# Designing a nanobody against a Caballeronia response regulator receiver protein

The target was a response regulator receiver protein from Caballeronia, possibly one domain of it: MGNEHRNARAAVWTSRRVTRGTSKIRVLVVDDNVSAAQALATYLSLEGMECEAAFGGHAAVSVATEFRPHVILMDISMPDCDGYQAALALRGDARTKEVAIVAFTAFDEAELRQHVVDHEFDAYCQKGQAPSRLATLVTLFAH

The starting nanobody, numbered sequentially along the chain like the target: EVQLVESGGGLVQAGGSLRLSCVASGITIKDDVMAWYRQPPGNERDWVATISGGNPTYADSVKGRFTVSRDNAKNTLYLQMNSLEPEDTATYYCWDLDDDIWGQGTLVTVSS

Modelled complex:
């Protein structure tokens, strides 16, 4: 009864793994909705992660170069600099090109796949699910 | 009620092969992200392989030697392990990411 009717909820697209050694997992939460980004960052901090929030795509790129996250949880639909543009910028910078990037979006997986070409994103997680699923996906990528 | 149960572990000589099974009950795994992890004696649990839909991914240490697959009719995840080395000695665990459930593990010992 648990999952007999679940839609696509999370998917893993790459084998990328980011080594953190003994440090806490550093997660950057990116969402133009400030309250949502802060709430998720707080939740992940309580799970033992070190979290920062960025409130747009340009901010995501700037914060990532200083914070050096292991995993970025990236909203797609953002004004001015969307998640596709932000992911491309991160992949183009030697300081951030190896970060695990999880698309965290209301789009379904099929819609998202139509707009990506080559490993800009490592995984997908649809918004509206329990945040614990996102936490388990983060731990898959940062070991 | 919900369980993942691994089996197929045992003692094997280096160069040998084993197939591990992870049988799920209480959930249907066909659409779940599933993974294999292993814990060498006295060490941390390490990622081995993930399957998401029909897309498998592997740790570098096992790529080309191990194959993850899923039989939806049997609600079972498999790990085919070939060309085993002593460094593969570990307890192997099955994990369902979507439900955050672990099996209890099956021991693989590879002798030189």
């Amino acid at each position: 009864m648990g999952n007999e009717h679940r839609n696509a909820r999370a998917a893993v697209w790459t084998s990328r793994r980011v080594t953190r050694g003994t440090s806490k997992i550093r997660v950057l939460v990116v969402d133009d909705n400030v309250s949502a980004a802060q709430a998720l960052a707080t939740y992940l901090s309580l799970e033992g992660m070190e979290c920062e929030a960025a409130f747009g795509g340009h901010a995501a790129v700037s914060v990532a170069t200083e914070f050096r996250p292991h995993v970025i949880l990236m909203d797609i639909s953002m004004p001015d600099c969307d998640g596709y543009q932000a992911a491309l910028a991160l992949r183009g910078d030697a300081r951030t090109k190896e970060v695990a990037i999880v698309a965290f979006t209301a789009f379904d997986e099929a819609e998202l796949r139509q707009h990506v070409v080559d490993h800009e994103f490592d995984a997908y997680c649809q918004k509206g699910q329990a945040p614990s699923r996102l936490a388990t996906l983060v731990t898959l990528f940062a070991h | 009620e919900v369980q993942l149960v691994e089996s197929g572990g045992g003692l094997v000589q280096a160069g040998g092969s084993l197939r591990l099974s992870c049988v799920a009950s209480g959930i249907t795994i066909k659409d779940d992200v599933m993974a294999w992890y292993r814990q060498p004696p006295g060490n941390e649990r390490d990622w081995v392989a993930t399957i998401s839909g029909g897309n498998p991914t592997y740790a570098d240490s096992v790529k080309g030697r191990f194959t993850v697959s899923r039989d939806n009719a049997k609600n079972t995840l498999y790990l085919q392990m070939n060309s085993l080395e002593p460094e593969d000695t570990a307890t192997y665990y099955c994990w369902d990411l979507d439900d955050d459930i672990w099996g209890q593990g099956t021991l693989v010992t590879v002798s030189s």

All structures and outcomes here are computed predictions, not laboratory measurements.

## Trial 1

The predicted outcome of p.Thr28Ser + p.Thr57Val was a gain in binding over the starting design. Position 28, in CDR1, made no stable contact with either side chain. In CDR2, Val57 lay against target Thr14 and Ser15 as threonine had, with a methyl replacing the hydroxyl. Binder Val33 moved from target Val12 to Ala10, while the Asp98 backbone lost its hydrogen bond to target Arg6. These contacts do not readily explain the gain. The variant became the template, the best design so far and the basis for further edits.

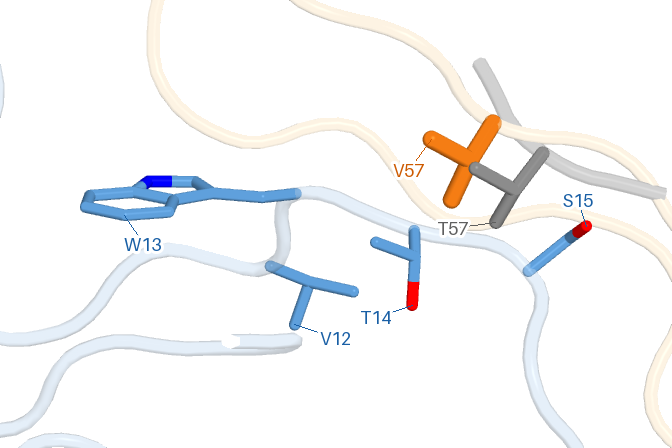
Position 57 with p.Thr57Val beside target Val12 to Ser15, with the old side chain gray, the new one orange and target residues blue. Here and below, any dashes link polar atoms that lie close in one sampled model; the text goes by what most predictions agree on, which may be fewer bonds.

## Trial 2

The p.Thr50Ile + p.Ser52Gln pair compromised predicted affinity. Both CDR2 residues had engaged Val12 on the target's short strand, Thr50 by packing and Ser52 by a hydrogen bond to its backbone. In a shifted pose, Ile50 met target Leu140 and the longer Gln52 bonded to the backbone of target Thr14. New framework bonds to target Thr139 and Arg20 evidently did not compensate, and the template was kept.

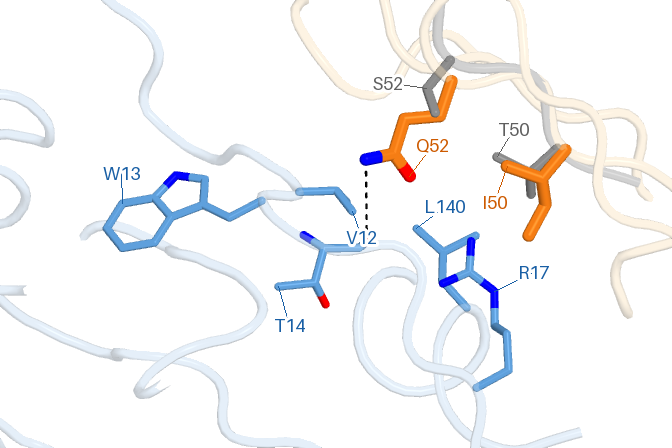
The p.Thr50Ile and p.Ser52Gln edits near target Val12, Thr14 and Leu140, with the old binder laid onto the new pose.

## Trial 3

Judged against the template, p.Val33Thr + p.Asp98Gly greatly diminished predicted binding. In CDR1, Thr33 exchanged valine's packing against target Ala10 for a hydrogen bond to its backbone. In CDR3, Asp98 had rested against target Arg133 and bonded to it through its own backbone, whereas Gly98 only grazed target Asn7 and Arg133. Removing an acid beside arginine is a plausible cost, though the edits were not separated.

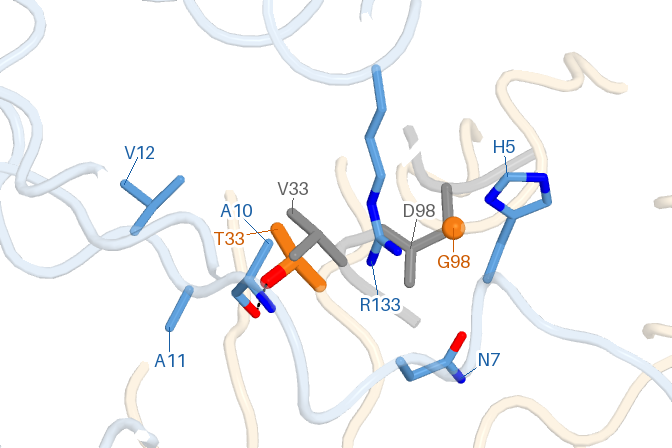
The p.Val33Thr and p.Asp98Gly edits with target Asn7, Ala10 and Arg133.

## Trial 4

For p.Asp31Asn + p.Asp100His, the prediction was a gain of affinity. CDR1 position 31 had no lasting contact before or after, and CDR3 His100 only brushed target Thr136, which aspartate had leaned on. The new interaction lay next door, a salt bridge from binder Asp32 to target Arg133. Removing nearby negative charges may have favored that pairing. Both edits entered the template.

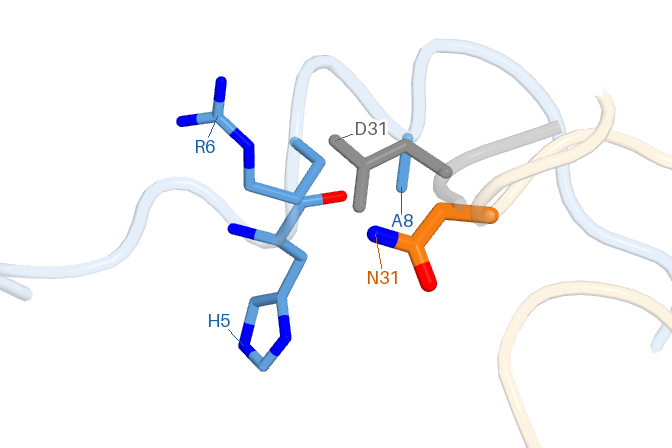
The p.Asp31Asn edit near target His5, Arg6 and Ala8.

## Trial 5

With p.Asp32Leu + p.Pro56Leu + p.Val57Leu, predicted binding went up. Leu32 gave up the salt bridge to target Arg133 and settled against Asn7 in the target's N-terminal helix. More of CDR1 joined it: Ile27 met target Asn3, and the Ser28 backbone hydrogen-bonded to target Asn3 and Asn7. In CDR2, position 56 still had no regular partner, while the longer Leu57 covered target Val12, Trp13 and Thr14 in place of Thr14 and Ser15.

The closer CDR1 fit and added nonpolar contact probably outweighed the lost charge pair, although no single edit can take the credit. This became the template.

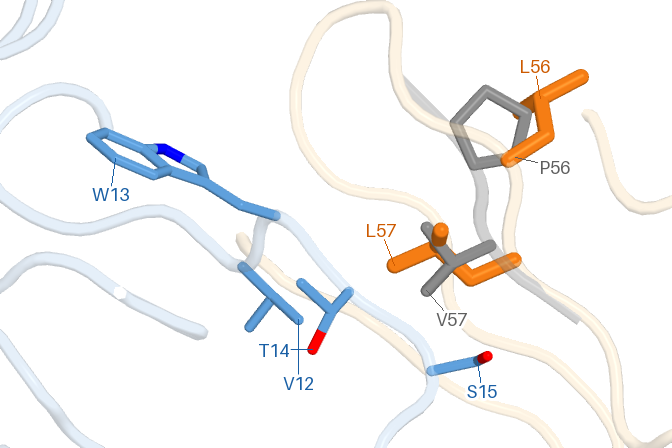
The p.Pro56Leu and p.Val57Leu edits beside target Val12, Trp13, Thr14 and Ser15.

## Trial 6

The predicted outcome of p.Lys30Asp + p.Val33Phe was a large loss of binding, and the variant could not be placed reliably on the target. In the template, the Lys30 backbone bonded to target Asn7, and Val33 fitted against target Ala11 and Val12. A phenyl ring may be too bulky there, but the charge reversal at position 30 could also have contributed.

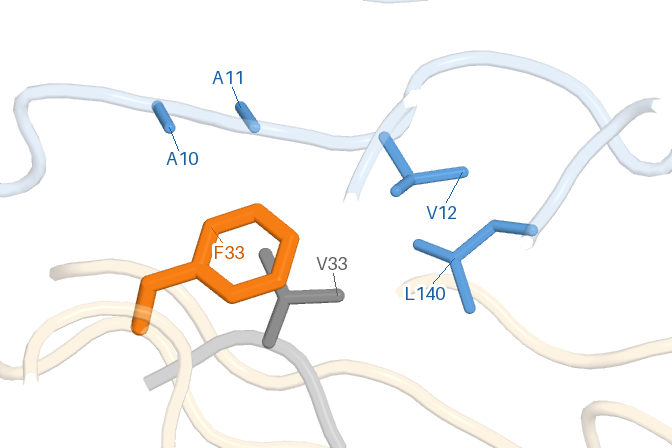
The p.Val33Phe edit with target Ala10, Ala11, Val12 and Leu140.

## Trial 7

The p.Leu32Phe + p.Asn55Tyr pair severely compromised predicted affinity. Phe32 lost leucine's contact with target Asn7, and binder Ile27 and Ser28 let go of the same helix. In CDR2, Tyr55 lay against target Trp13 but gave up asparagine's hydrogen bond to the target Val12 backbone. The aromatic contact seems to have been poor compensation for these losses.

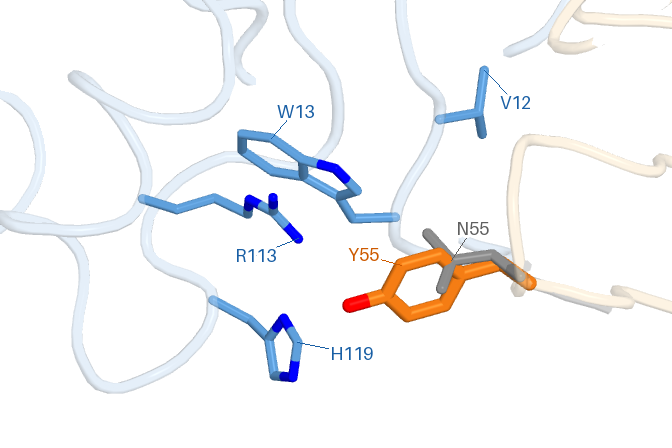
The p.Asn55Tyr edit with target Val12, Trp13, Arg113 and His119.

## Trial 8

Against the template, p.Ser28Asp + p.Leu57Asn + p.Trp95Val greatly diminished predicted binding and left no dependable pose. The edits touched separate parts of the interface: Ser28 had bonded to the target's N-terminal helix, Leu57 had covered target Val12 to Thr14, and CDR3 Trp95 had lain across target Thr136 and Leu140. Polar asparagine and small valine would both offer less nonpolar surface, though the blame cannot be apportioned.

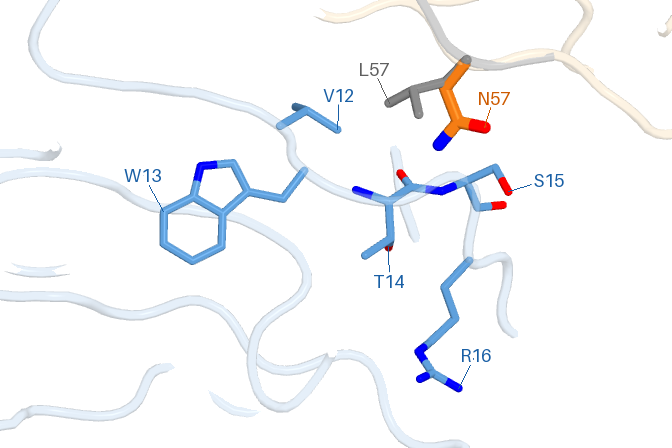
The p.Leu57Asn edit near target Val12 to Arg16, with the variant laid onto the template's pose.

## Trial 9

For p.Asn31Asp + p.Ser52Phe, the prediction was a large loss of affinity, with the binder's position unresolved. Asn31 had by now come to rest against target Asn7, and Ser52 both touched target Val12 and bonded to its backbone. Phenylalanine's side chain cannot make that bond and needs much more room. Since earlier designs docked with Asp31, Phe52 is the likelier culprit.

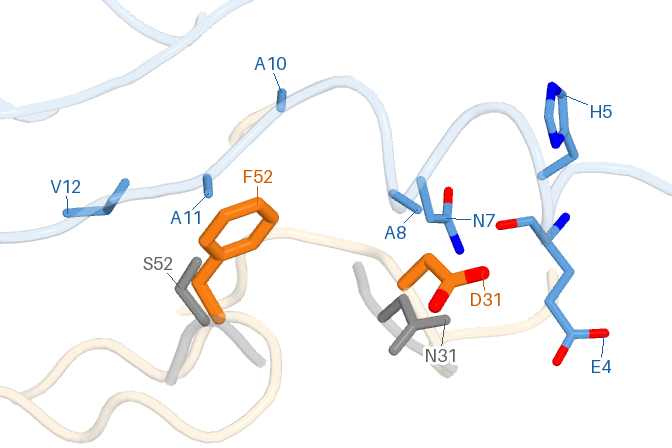
The p.Asn31Asp and p.Ser52Phe edits near target Asn7, Ala8 and Val12, with the variant laid onto the template's pose.

## Trial 10

With p.Ala35Leu + p.Asn55Val + p.Leu97Phe, predicted binding fell steeply. Leu35, at the end of CDR1, skimmed target Thr136 and Leu140, little more than alanine had done. Val55 spread along target Val12 to Ser15 but could not reproduce asparagine's hydrogen bond. CDR3 Phe97 kept leucine's contacts with target Arg133, Thr136 and Leu137 and added Ala10. The pose shifted, and CDR1 traded its bonds to target Asn3 and Asn7 for a different arrangement on that helix. Extra hydrophobic contact apparently did not make up for the displaced fit.

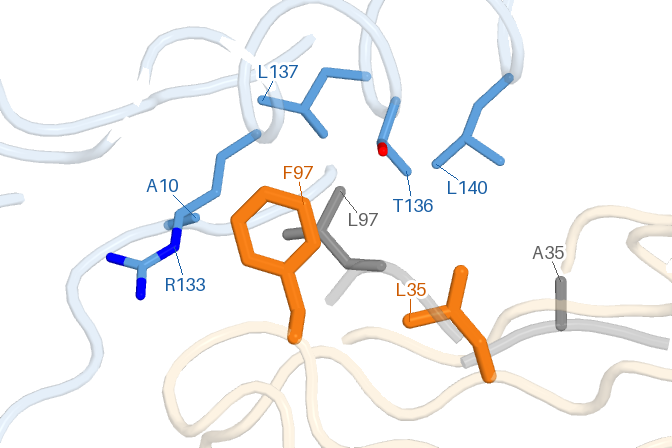
The p.Ala35Leu and p.Leu97Phe edits with target Ala10, Arg133, Thr136, Leu137 and Leu140.

## Trial 11

The predicted outcome of p.Ile29Val + p.Leu97Arg + p.Asp98Ser was a large loss of binding, without a credible docked structure. CDR1 Ile29 had only grazed target Asn7, but Leu97 had nestled against the target's C-terminal helix, and Asp98 had formed salt bridges with target Arg6 and Arg133. Adding a positive charge and removing a negative one beside those arginines probably spoiled the electrostatic match.

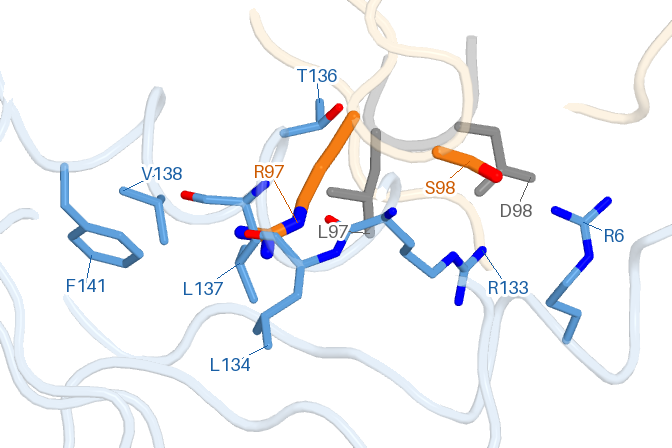
The p.Leu97Arg and p.Asp98Ser edits near target Arg6, Arg133, Thr136 and Leu137, with the variant laid onto the template's pose.

## Trial 12

The p.Lys30Asp + p.Leu32Asp + p.Asn55Ser combination reduced predicted affinity. Asp32 regained the salt bridge to target Arg133, but positions 30 and 32 both left target Asn7, and binder Ile27 and Ser28 came away too. The shorter Ser55 made only glancing contact with target Val12 and Arg113, losing the hydrogen bond. The salt bridge seemed worth less than what was surrendered. Because this variant still docked with Asp30, Phe33 looks the more disruptive change in trial 6.

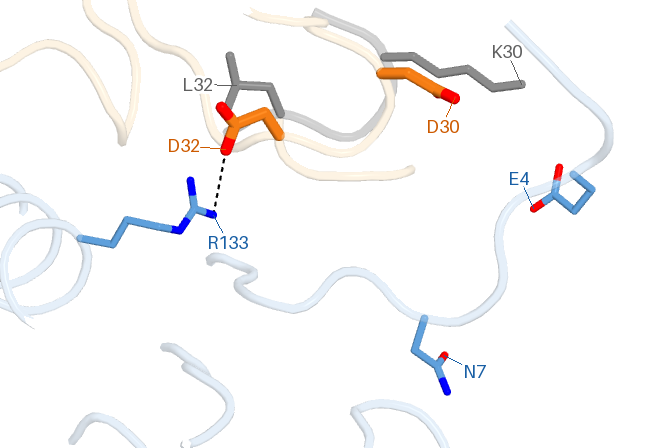
The p.Lys30Asp and p.Leu32Asp edits with target Glu4, Asn7 and Arg133.

## Trial 13

Compared with the template, p.Leu57Ile + p.Asp98Leu greatly weakened predicted binding, and no trustworthy pose emerged. Isoleucine preserved the hydrophobic character that had suited target Val12 and Trp13, though with different branching. Leu98 could not pair with target Arg6 and Arg133 as aspartate had. That looks the greater insult and agrees with trials 3 and 11, although Asp98 was never changed alone.

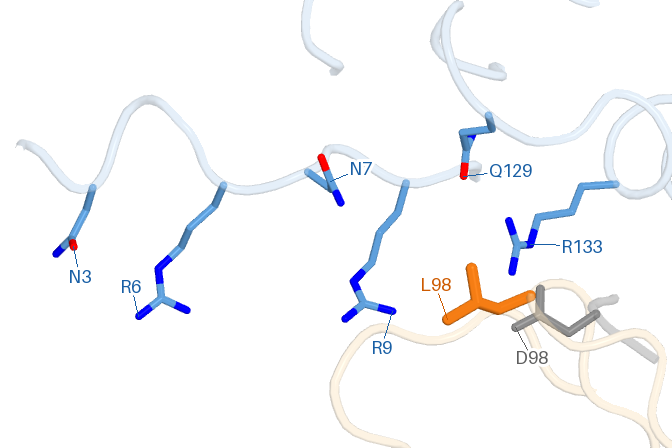
The p.Asp98Leu edit with target Arg6, Asn7 and Arg133.

## Trial 14

For p.Ser28Val + p.Val33Trp, the prediction was a large loss of affinity, with docking left uncertain. Ser28 had bonded to target Asn3 and Asn7 through its backbone, which valine could in principle also do. Tryptophan, however, had to fit where compact Val33 had met target Ala11 and Val12. As with phenylalanine, crowding is a reasonable inference.

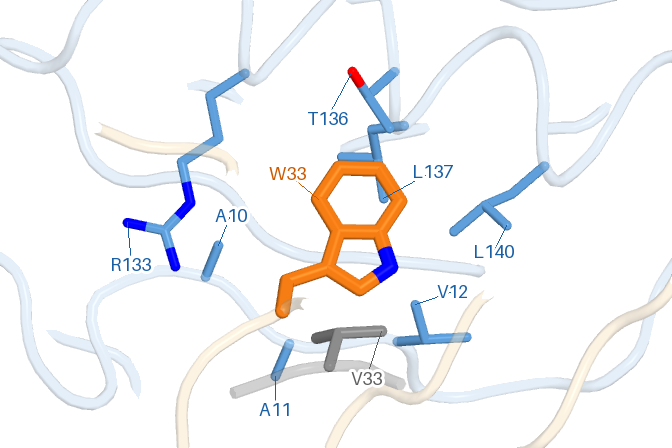
The p.Val33Trp edit among target Ala10 to Val12, Leu137 and Leu140.

## Trial 15

With p.Asn31Thr + p.Ser52Tyr + p.Trp95Met, predicted binding dropped sharply, and the complex had no well-defined arrangement. The replaced residues had touched target Asn7, Val12, and Thr136 with Leu140, respectively. Tyrosine has a hydroxyl, but holds it much farther out than serine, and methionine lacks tryptophan's broad face. Either could account for the loss, and Thr31 cannot be cleared.

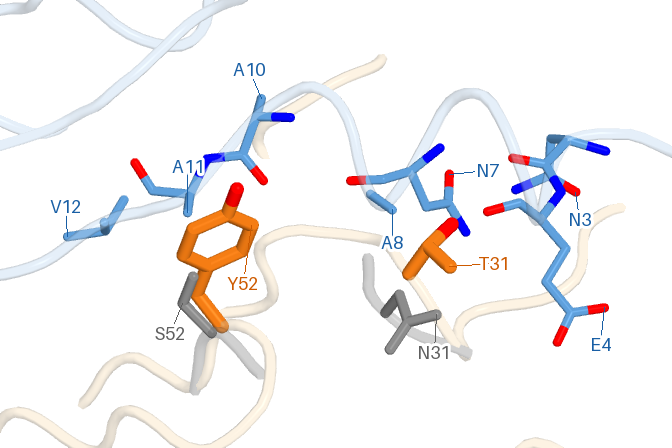
The p.Asn31Thr and p.Ser52Tyr edits near target Asn7, Ala8 and Val12, with the variant laid onto the template's pose.

## Trial 16

The predicted outcome of p.Ile27Met + p.Leu57Val + p.Asp96Glu was a large loss of binding, again with no reliable placement. Ile27 had touched target Asn3, Leu57 had spanned target Val12 to Thr14, and CDR3 Asp96 had just brushed target Thr136. All these edits were conservative, and Val57 had served in earlier templates, so the contacts do not explain a loss this large.

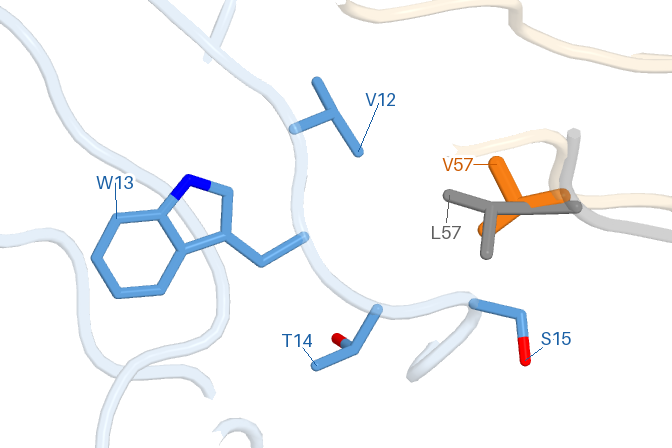
The p.Leu57Val edit beside target Val12, Trp13, Thr14 and Ser15.

## Trial 17

The p.Asn31Asp + p.Leu32Asp pair, which restored the starting residues at both positions, lowered predicted affinity. Both side chains left target Asn7: Asp31 only skimmed target Ala8, and Asp32 found no consistent partner, not even Arg133. Binder Ile27 and Ser28 also lost target Asn3. This suggests that the neutral pair helped hold CDR1 against the helix.

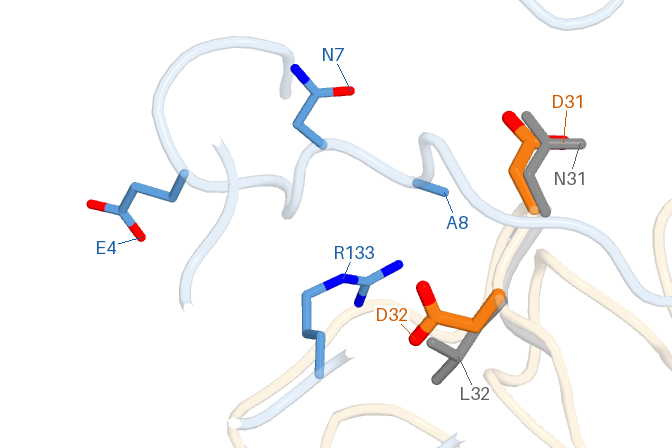
The p.Asn31Asp and p.Leu32Asp edits with target Glu4, Asn7, Ala8 and Arg133.

## Trial 18

Judged against the template, p.Ala35Val + p.Asn55Asp greatly diminished predicted binding. Val35 made fuller contact with target Leu140 than alanine had, and the Leu97 backbone gained a bond to target Thr136. Asp55, however, exchanged the hydrogen bond to target Val12 for a salt bridge with target Arg113, which brought it near the like-charged target Glu109. Binder Ile27 and Ser28 again lost their hold. The missing bond and the repulsion plausibly outweighed the additions.

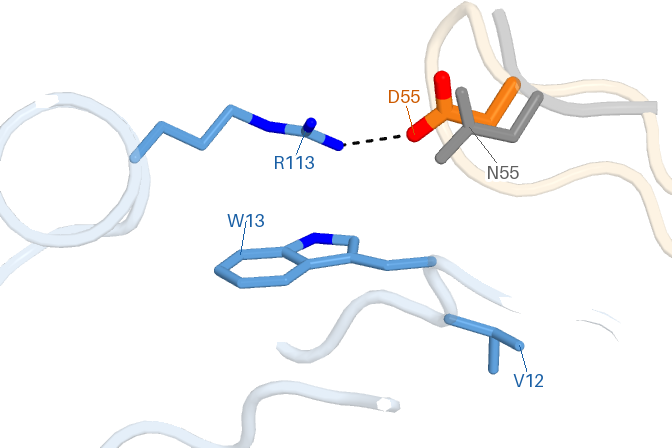
The p.Asn55Asp edit with target Val12, Trp13 and Arg113.

## What the predictions favor

The best design was the template from trial 5, carrying p.Thr28Ser + p.Asp31Asn + p.Asp32Leu + p.Pro56Leu + p.Thr57Leu + p.Asp100His. It had a confidently modelled interface and was predicted to bind far better than the starting nanobody.

Its sequence: EVQLVESGGGLVQAGGSLRLSCVASGISIKNLVMAWYRQPPGNERDWVATISGGNLLYADSVKGRFTVSRDNAKNTLYLQMNSLEPEDTATYYCWDLDDHIWGQGTLVTVSS

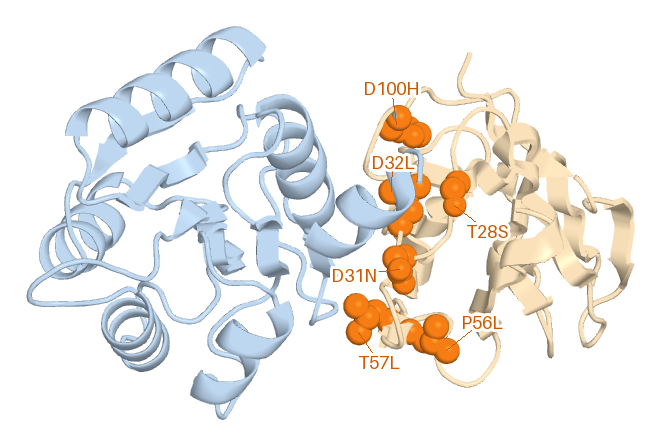
The final complex, with the target pale blue, the binder pale orange and side chains that differ from the start shown as orange spheres.

Since edits always came in groups, preferences at single positions remain inferences. At the target's N-terminal helix, the predictions favor a closely seated CDR1, with Ile27 against Asn3, backbone hydrogen bonds from binder positions 28 and 30, and neutral Asn31 and Leu32 against Asn7.

Around target Val12, they favor compact side chains: nonpolar Val33, small Thr50, and Ser52 and Asn55 to bond with the target backbone. Binder Leu57 extends this contact to target Trp13 and Thr14, and framework Trp47 meets target Ser15 and Arg17.

On the target's C-terminal helix, they favor hydrophobic cover for Thr136, Leu137 and Leu140 from binder Trp95, Leu97 and framework Tyr37, with acidic Asp98 pairing with target Arg6 and Arg133.

The predictions argue against aromatic bulk at binder positions 33 and 52, replacing Asn55 or Asp98, shrinking Trp95, placing a positive charge at 97, and returning acids to 31 and 32. New salt bridges or extra packing did not pay off in variants where CDR1 lost its seat on target Asn3 and Asn7.